Researcher: The target is an HTH luxR-type domain-containing protein from Actinomycetes, possibly just one domain of it.

Target sequence: MLEDEIFYHRVAARARAAFGVPVSARQVKIADLLHRGYDDVRVARELGVGRRTVQRDVAAIAAMLGARSRFELAFRLGELWHHMRTAGKGPHAFGRRPAE

The binder is an antibody Fv, numbered sequentially along each chain rather than by an antibody scheme.

Starting sequences: VH: DVQLQESGPSLVKPSQTLSLTCSVTGDSITNGGWSWIRKFPGNRLEYMGYVDIEGDTYYNPSLKSRISITRDTSKNQYYLDLNSVTTEDTATYYCANYPGQYWGQGTLVTVSA VL: DIVLTQSPATLSVTPGNSVSLSCRASQSVGFFLHWYQQKSHESPRLLIKFTNVLHSGIPSRFSGSGSGTDFTLSINSVETEDFGMYFCQQRYTPNPTFGGGTKLEIK

In silico complex, binder last:
């Protein structure tokens, strides 16, 4: 719980610094869960929020990344996530999650 | 509102070190990444390097042996040092945040005997 | 280094007409391609990030498209304040690079 919260806040801070977008720690967590294959219902359950809150956050993330469809969003998130994990150090690097 | 301003000498002699300061107001420099970019005569832009949110630095390979970027979080400033300058280093120098949303006004630095 | 080649070098246009500026990368930069405007005696101004995301405060007559190696900045109905230099920039690699620029001038 606390370790995961610290991780998502740290990633959000790095993403804001690297991309200049107002992404929140919750939005980073949503992006992480979507990248791992969760649908909105499962994401909402994991976060303890309503499905509409998840849908609003997904739309906000899509706008930040210029994705015009759910498929394009998944592709851009995957590319971004993979690039940040494999590019090593830099403002794009996310690091490992504490809970592995 | 975030503002950046470059300061430093406008004239530097060959072989000396060019040292510039960027003063940041409106946000803490610990909340972002910070860059130096220069524009040569003839409108060519060159990305020189940056310091990230954690204080780690990344340099253009063509400058790596001569460049240093540092920051002082207590003064909310970050710095450029470019060693062993030549006339080829004559340019307008800009500070900017890493995403390029905020830029200083630029300062012309001439390298001349 | 990734080389970004902008064309044309100079583009003359009558205000009210639409234009497209090209940026081609020597290798794929994914969608990590950004556009800047620089007018005489001013600092660069971010226009477009992530190929197609309009930066806050930028007029909607600006748009971006492309992916991978081939990118376009479009200006629908050019206004007199749009004249100046336009640069593309990639931040796909740890060494960001700029294109050589396109000068947009009044015809």
């Amino acid at each position: 719980m606390l370790e995961d919260e610290i991780f998502y806040h740290r990633v959000a801070a790095r993403a804001r610094a690297a991309f200049g977008v107002p992404v929140s720690a919750r939005q980073v967590k949503i992006a992480d869960l979507l990248h791992r294959g969760y649908d909105d219902v499962r994401v909402a359950r994991e976060l303890g929020v309503g499905r509409r809150t998840v849908q609003r956050d997904v739309a906000a993330i899509a706008a930040m990344l210029g994705a015009r469809s759910r498929f394009e969003l998944a592709f851009r998130l995957g590319e971004l996530w993979h690039h940040m994990r494999t590019a090593g150090k830099g403002p794009h690097a996310f690091g490992r999650r504490p809970a592995e | 509102d975030v503002q950046l301003q470059e300061s430093g000498p406008s004239l530097v002699k060959p072989s000396q070190t060019l040292s510039l300061t960027c003063s940041v107001t409106g946000d803490s420099i610990t909340n972002g990444g910070w860059s130096w970019i220069r524009k040569f005569p003839g409108n060519r832009l060159e990305y020189m390097g940056y310091v990230d949110i954690e204080g780690d630095t990344y340099y253009n390979p063509s400058l790596k042996s001569r460049i240093s970027i540092t920051r002082d979080t207590s003064k909310n400033q970050y710095y450029l040092d470019l060693n062993s300058v030549t006339t080829e280093d004559t340019a307008t120098y800009y500070c900017a945040n890493y995403p390029g949303q905020y830029w200083g006004q630029g300062t012309l630095v001439t390298v001349s005997a | 280094d990734i080389v970004l080649t902008q064309s044309p070098a100079t583009l003359s246009v009558t205000p009210g007409n639409s234009v497209s500026l090209s940026c081609r990368a020597s290798q794929s930069v994914g969608f990590f391609l950004h556009w800047y405007q620089q007018k005489s005696h001013e600092s660069p101004r971010l226009l477009i990030k992530f190929t197609n995301v309009l930066h806050s405060g930028i007029p909607s007559r600006f748009s971006g498209s492309g992916s991978g190696t081939d990118f376009t900045l479009s200006i629908n109905s050019v206004e007199t304040e749009d004249f100046g230099m336009y640069f593309c920039q990639q931040r796909y690699t740890p060494n960001p690079t700029f294109g050589g620029g396109t000068k947009l001038e009044i015809k």

What does the site look like?

Modeller: It is mostly helical. Target A13, A17, A18, F19, L65 and L80 offer nonpolar surface, the loop glycines G20 and G66 expose backbone, and R14, R76, E79 and K89 add charge. All structures and binding changes here are computed predictions that no measurement has confirmed.

Researcher: The first trial is light-chain R91V, in CDR-L3. What happens?

Modeller: The arginine only grazes target A18 and H92. The mutation underperforms in silico, so the starting design remains the current lead. Valine brushes target F19, the pose shifts, and heavy-chain Y50 and Y58 lose contact with target P91 and G90, respectively. The cost may come from that rearrangement more than from any local contact.

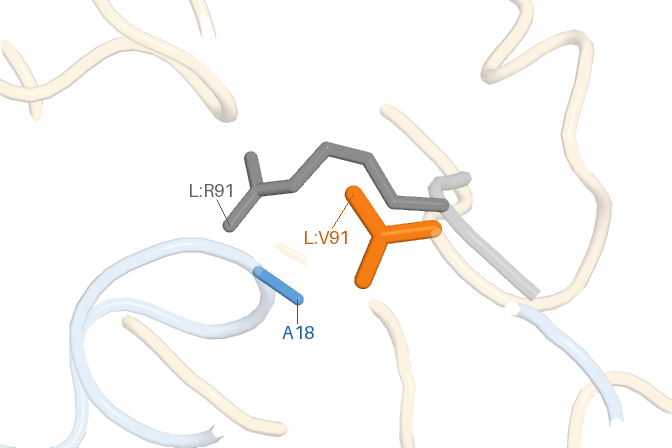
Light-chain R91V near target A18, with the old side chain gray, the new one orange and the target blue. Throughout, dashed lines are the polar contacts of just the one model drawn; the discussion ignores those that don't recur across predictions.

Researcher: What about heavy-chain Y98K, in CDR-H3?

Modeller: The tyrosine rests against target A18 and P91. Lysine scores above it, and this design becomes the current lead. It keeps the A18 contact, and light-chain F32 gains target E79, although contacts with target K89, G90 and P91 are lost. These changes do not clearly explain the gain.

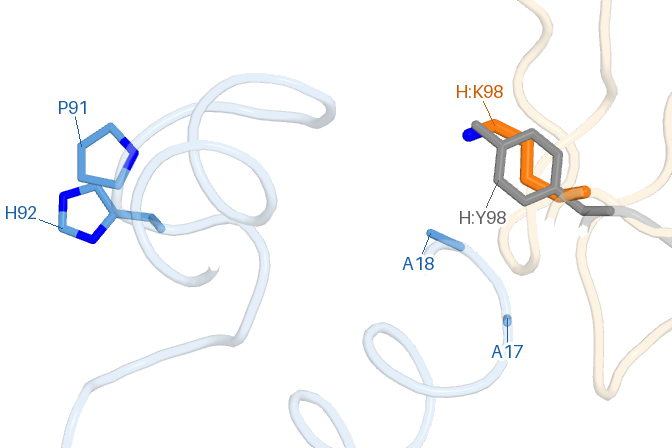
Heavy-chain Y98K with target A17, A18, P91 and H92.

Researcher: And removing a hydroxyl from CDR-L3 with light-chain Y92F?

Modeller: The tyrosine lies against target H83 and hydrogen-bonds to it through its own backbone. The mutation is predicted to be tolerated, without a gain, and is not kept. Phenylalanine preserves both interactions, suggesting that the hydroxyl is dispensable.

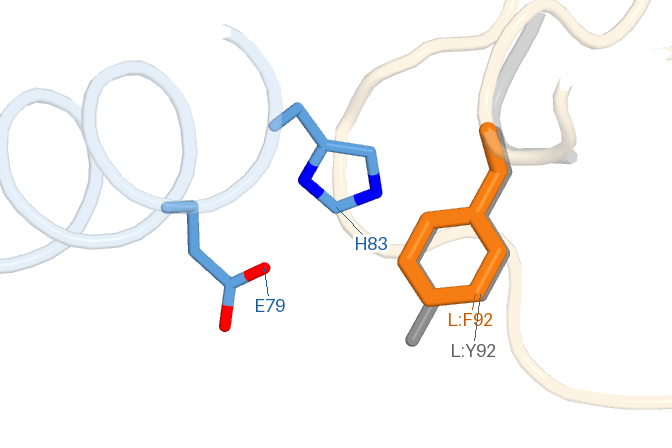
Light-chain Y92F beside target E79 and H83.

Researcher: What if CDR-L2 gains a hydroxyl, with light-chain F50Y?

Modeller: In the current lead, this phenylalanine contacts target V21, and its backbone hydrogen-bonds to target R76. Tyrosine scores below it and is dropped. It adds a hydrogen bond to the backbone of target F19, but light-chain F32 loses its packing there. The new bond probably does not repay the disturbed nonpolar contact.

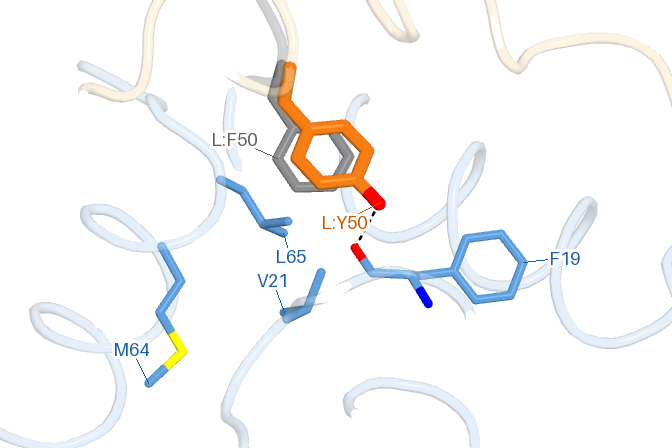
Light-chain F50Y with target F19, V21, M64 and L65.

Researcher: How does light-chain F50I do at the same position?

Modeller: It removes the ring that meets target V21. This design is far less likely to bind, by the model, so phenylalanine stays. Isoleucine contacts target L65 instead, light-chain V53 loses that residue, and heavy-chain I53 loses target A13. Hydrophobicity alone seems insufficient, and the ring's shape probably matters.

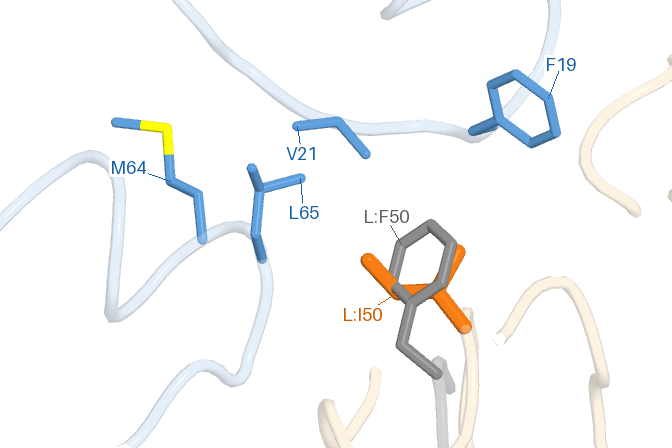
Light-chain F50I with target F19, V21, M64 and L65.

Researcher: What does heavy-chain D27Q do in CDR-H1?

Modeller: The aspartate has no lasting contact with the target. The mutant scores level with the current lead and is not adopted. Glutamine finds no partner either, which probably explains why the lost charge matters little.

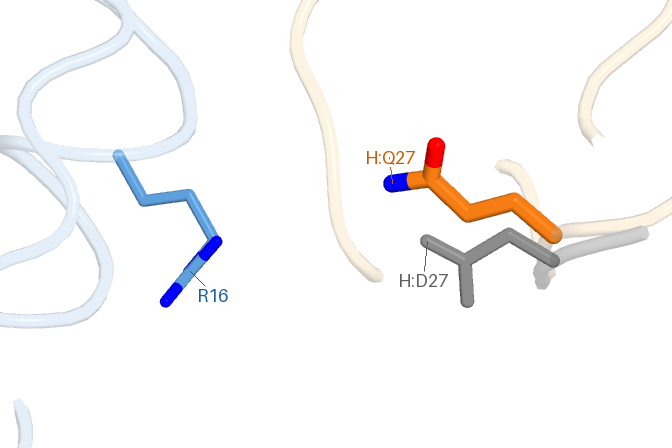
Heavy-chain D27Q with target R16.

Researcher: What about light-chain F50L, N52L and V53Y together, all in CDR-L2?

Modeller: Light-chain F50 contacts target V21 and R76, N52 hydrogen-bonds to target R76 and the G66 backbone, and V53 leans on target L65. The combination is predicted to be severely damaging and is discarded. No reliable pose emerges, so I cannot describe new contacts. Leucine cannot make asparagine's side-chain hydrogen bonds, but no single mutation can be blamed.

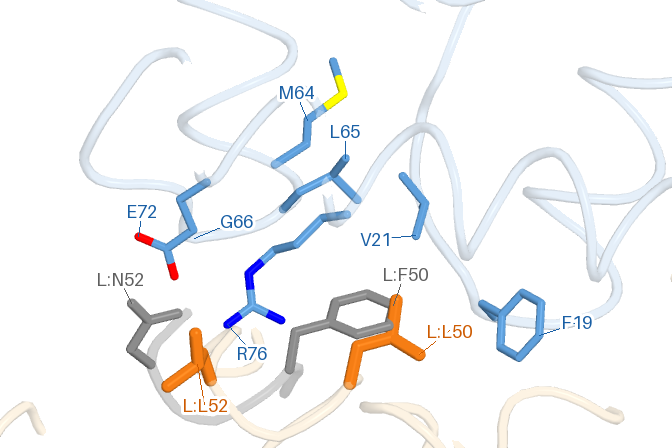
Light-chain F50L and N52L with target F19, V21, L65, G66 and R76.

Researcher: How about heavy-chain G33D in CDR-H1 and I53L in CDR-H2, with light-chain G30S in CDR-L1?

Modeller: Heavy-chain G33 skims target A17, heavy-chain I53 sits against target A13 and A17, and light-chain G30 has no stable contact. The trio outperforms the current lead in silico and is carried forward. The aspartate forms a salt bridge with target R14 and contacts A17, the leucine meets target A13 and R14, and the serine hydrogen-bonds to target E79. Heavy-chain P99 also gains target A18. Giving charged target residues new partners plausibly helps, though the individual contributions are not separated.

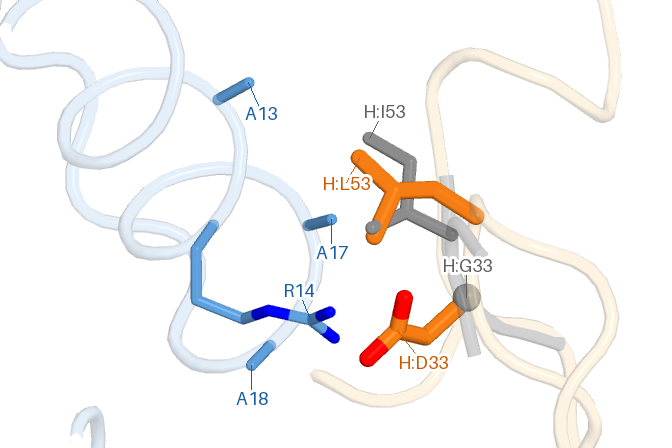
Heavy-chain I53L and G33D with target A13, R14, A17 and A18.

Researcher: What follows from heavy-chain Q101I in CDR-H3, with light-chain R91V and P94N in CDR-L3?

Modeller: The glutamine grazes target G20, while neither light-chain residue now holds a steady contact. The prediction hardly moves, and the current lead stands. Isoleucine still grazes G20, valine packs against target F19, and asparagine skims target A87 and G88. Heavy-chain K98 and light-chain Y92 lose their packing on target A18 and H83, so gains and losses may cancel.

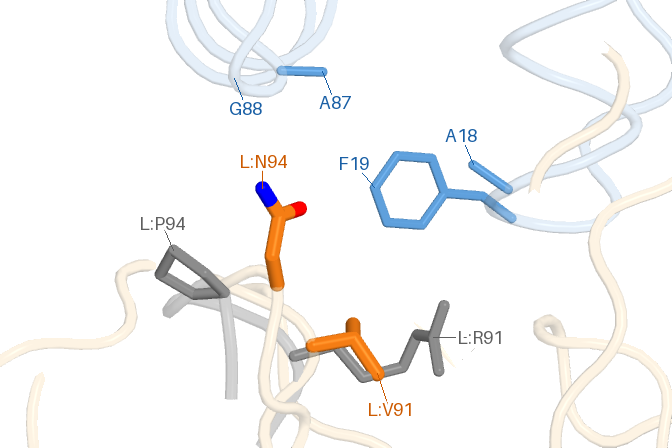
Light-chain R91V and P94N with target A18, F19, A87 and G88.

Researcher: And heavy-chain Q101I alone?

Modeller: The glutamine has only that faint touch on target G20. Isoleucine scores about the same and is not kept. It remains just as peripheral, which may explain the indifference. Light-chain framework residue K49 gains a hydrogen bond to the G20 backbone, while light-chain Y92 loses its packing against target H83.

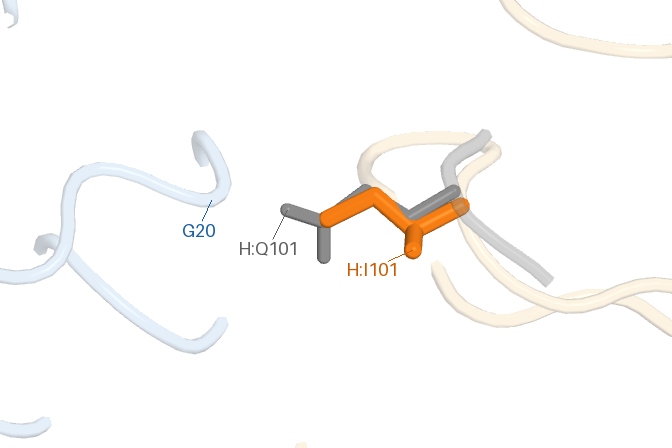
Heavy-chain Q101I beside target G20.

Researcher: What happens with heavy-chain D33W plus light-chain F31W and R91Y?

Modeller: The aspartate pairs with target R14, the CDR-L1 phenylalanine lies against target R76 and E79, and the arginine has no stable partner. This set scores below the current lead and is dropped. All three rings find surface: heavy-chain W33 on target R14, A17 and A18, light-chain W31 on target L65, R76 and L80, and light-chain Y91 on target F19. However, R14 loses its salt bridges to heavy-chain D33, D52 and E54. Extra packing probably cannot replace that acidic cluster, although the mutations are not tested separately.

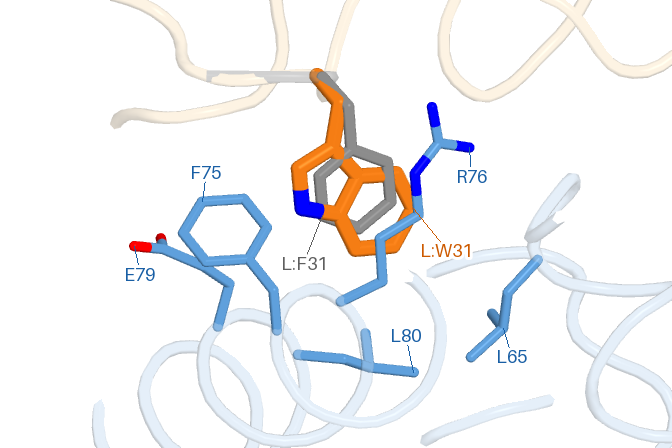
Light-chain F31W with target L65, F75, R76, E79 and L80.

Researcher: How do heavy-chain Q101R and light-chain F50N and Y92E fare together?

Modeller: The glutamine skims target G20, the phenylalanine meets target V21, and the tyrosine covers target H83. The design is less likely to bind, by the model, and is set aside. Arginine finds no steady partner, and asparagine keeps the backbone bond to target R76 but loses V21. Glutamate hydrogen-bonds to H83, yet sits close to target E79. Charge repulsion and lost aromatic packing could both contribute.

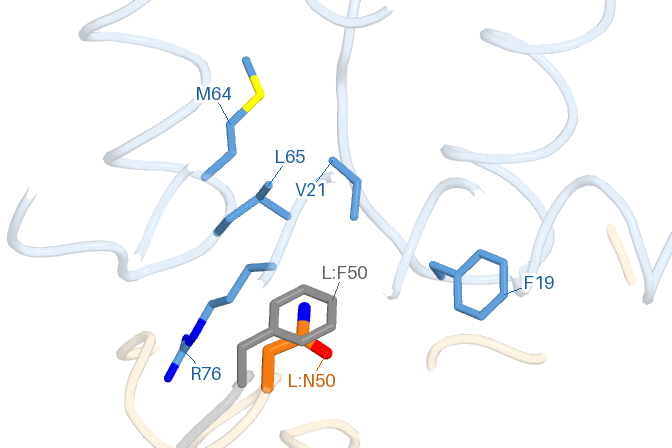
Light-chain F50N with target F19, V21, M64, L65 and R76.

Researcher: What about heavy-chain G32N, in CDR-H1, combined with heavy-chain Q101I and light-chain R91V?

Modeller: The glycine brushes target A17, the glutamine brushes target G20, and the arginine holds no contact. The set is predicted to be tolerated but no better, so nothing is carried forward. The new side chains touch the target only lightly. Heavy-chain D33 and light-chain K49 gain hydrogen bonds to the target backbone, perhaps offset by heavy-chain K98 losing target A18.

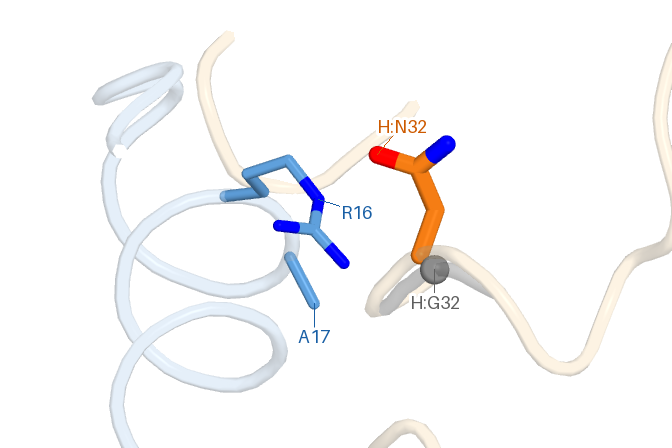
Heavy-chain G32N near target R16 and A17.

Researcher: What does light-chain R91V do alone on the current lead?

Modeller: Here the arginine has no lasting contact. Valine comes out level in silico and is not adopted. It grazes target F19 and H83, light-chain K49 bonds to the target G20 backbone, and heavy-chain K98 loses target A18. The same mutation underperforms in the starting design, so its effect appears to depend on the surrounding interface.

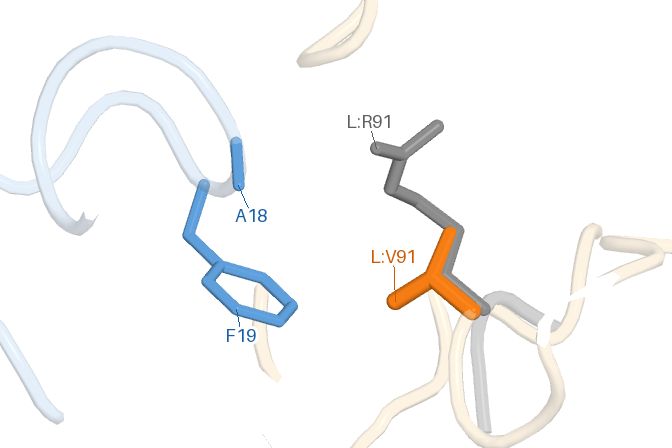
Light-chain R91V with target A18 and F19.

Researcher: And heavy-chain N31D in CDR-H1 and P99A in CDR-H3, with light-chain T51A in CDR-L2?

Modeller: The proline lies across target A17, A18, F19 and G20, while the asparagine and threonine just reach target A17 and R76, respectively. The design scores on a par with the current lead, which stays. The aspartate still skims A17, light-chain A51 has no steady contact, and heavy-chain A99 retains only F19. Neighbours may compensate, as light-chain K49 bonds to the target F19 and G20 backbone and light-chain R91 settles against F19.

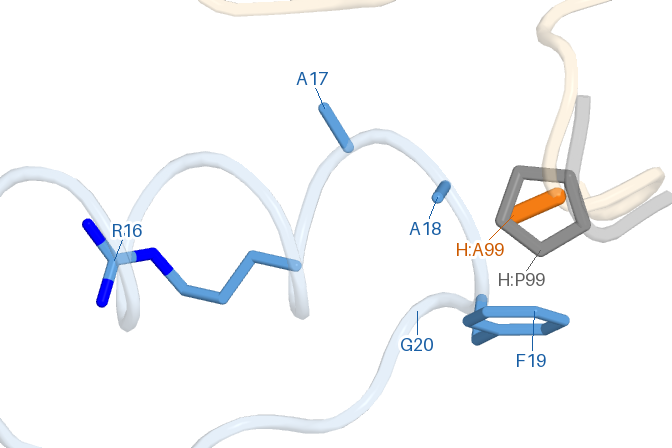
Heavy-chain P99A with target R16, A17, A18, F19 and G20.

Researcher: What does light-chain V53D do in CDR-L2?

Modeller: The valine rests on target L65. Aspartate is predicted to be damaging, so valine is retained. The new side chain contacts target G66 instead, and light-chain N52 loses both its packing and its hydrogen bond there. A charge probably suits this nonpolar spot poorly and unsettles its neighbour.

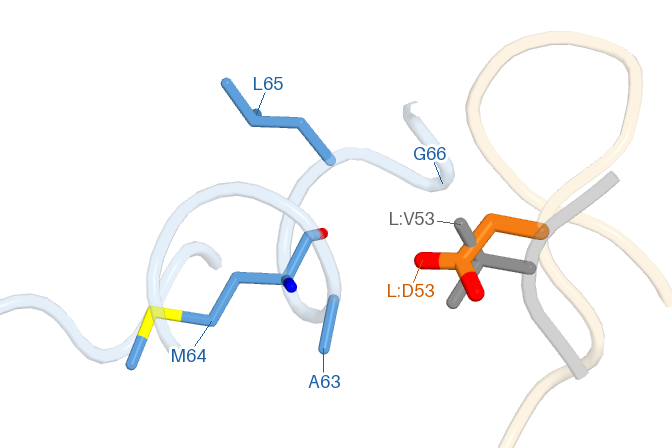
Light-chain V53D with target A63, M64, L65 and G66.

Researcher: How about heavy-chain G32N with light-chain T51A and R91V?

Modeller: The glycine and threonine lightly touch target A17 and R76, respectively, and the arginine has no firm contact. The design is about as likely to bind as the current lead, by the model, and is not kept. Asparagine skims target R16 and A17, valine skims target F19, and alanine has no partner. Light-chain K49 again bonds to target G20, but the mutated positions seem too peripheral here to matter.

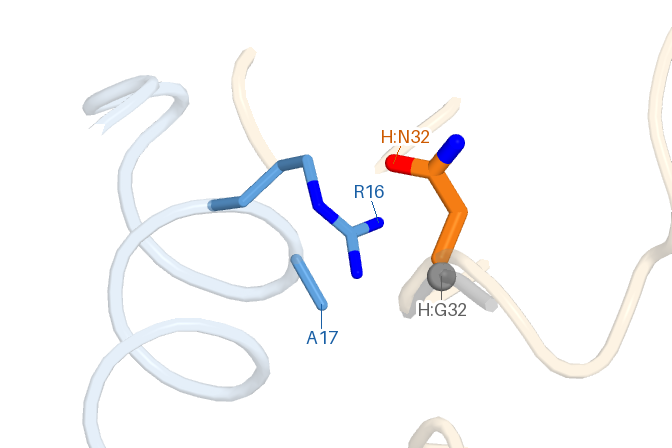
Heavy-chain G32N beside target R16 and A17.

Researcher: Which design is best overall?

Modeller: It carries heavy-chain G33D, I53L and Y98K with light-chain G30S. It scores far above the start, and its interface is predicted with confidence.

Final sequences: VH: DVQLQESGPSLVKPSQTLSLTCSVTGDSITNGDWSWIRKFPGNRLEYMGYVDLEGDTYYNPSLKSRISITRDTSKNQYYLDLNSVTTEDTATYYCANKPGQYWGQGTLVTVSA VL: DIVLTQSPATLSVTPGNSVSLSCRASQSVSFFLHWYQQKSHESPRLLIKFTNVLHSGIPSRFSGSGSGTDFTLSINSVETEDFGMYFCQQRYTPNPTFGGGTKLEIK

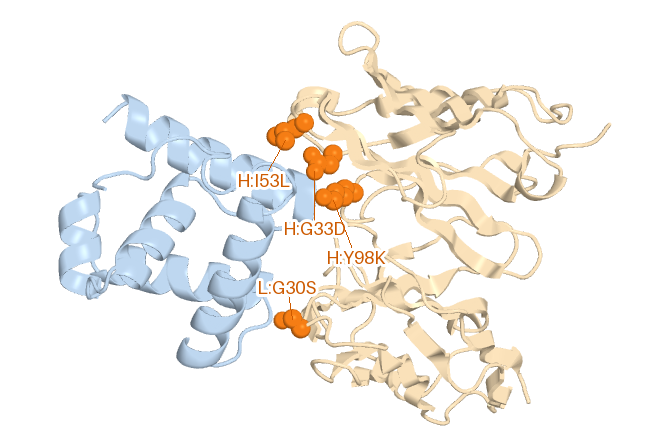
The final complex, with the target pale blue, the binder pale orange and the side chains that differ from the start as orange spheres.

Researcher: What does this target want from a binder?

Modeller: The predictions favor acidic heavy-chain residues around its positive charges: D33, D52 and E54 at target R14, and D52, E54 and D56 at target K89. Heavy-chain L53, K98 and P99 cover the target's alanine-rich stretch. Lysine is preferred to tyrosine at 98, while D33 and L53 are supported only as a group with light-chain S30.

On the light chain, they favor aromatic F31 and F32 around target E79, a small hydrogen-bonding side chain at 30, and tyrosine or phenylalanine at 92 against target H83. CDR-L2 looks least forgiving, with phenylalanine preferred at 50 against target V21, asparagine at 52 bonding to target G66 and R76, and nonpolar valine at 53 on target L65.

They argue against replacing light-chain F50 or putting an acid at light-chain 53. Less certainly, they disfavor placing an acid near target E79 or trading the salt bridges to target R14 for bulk.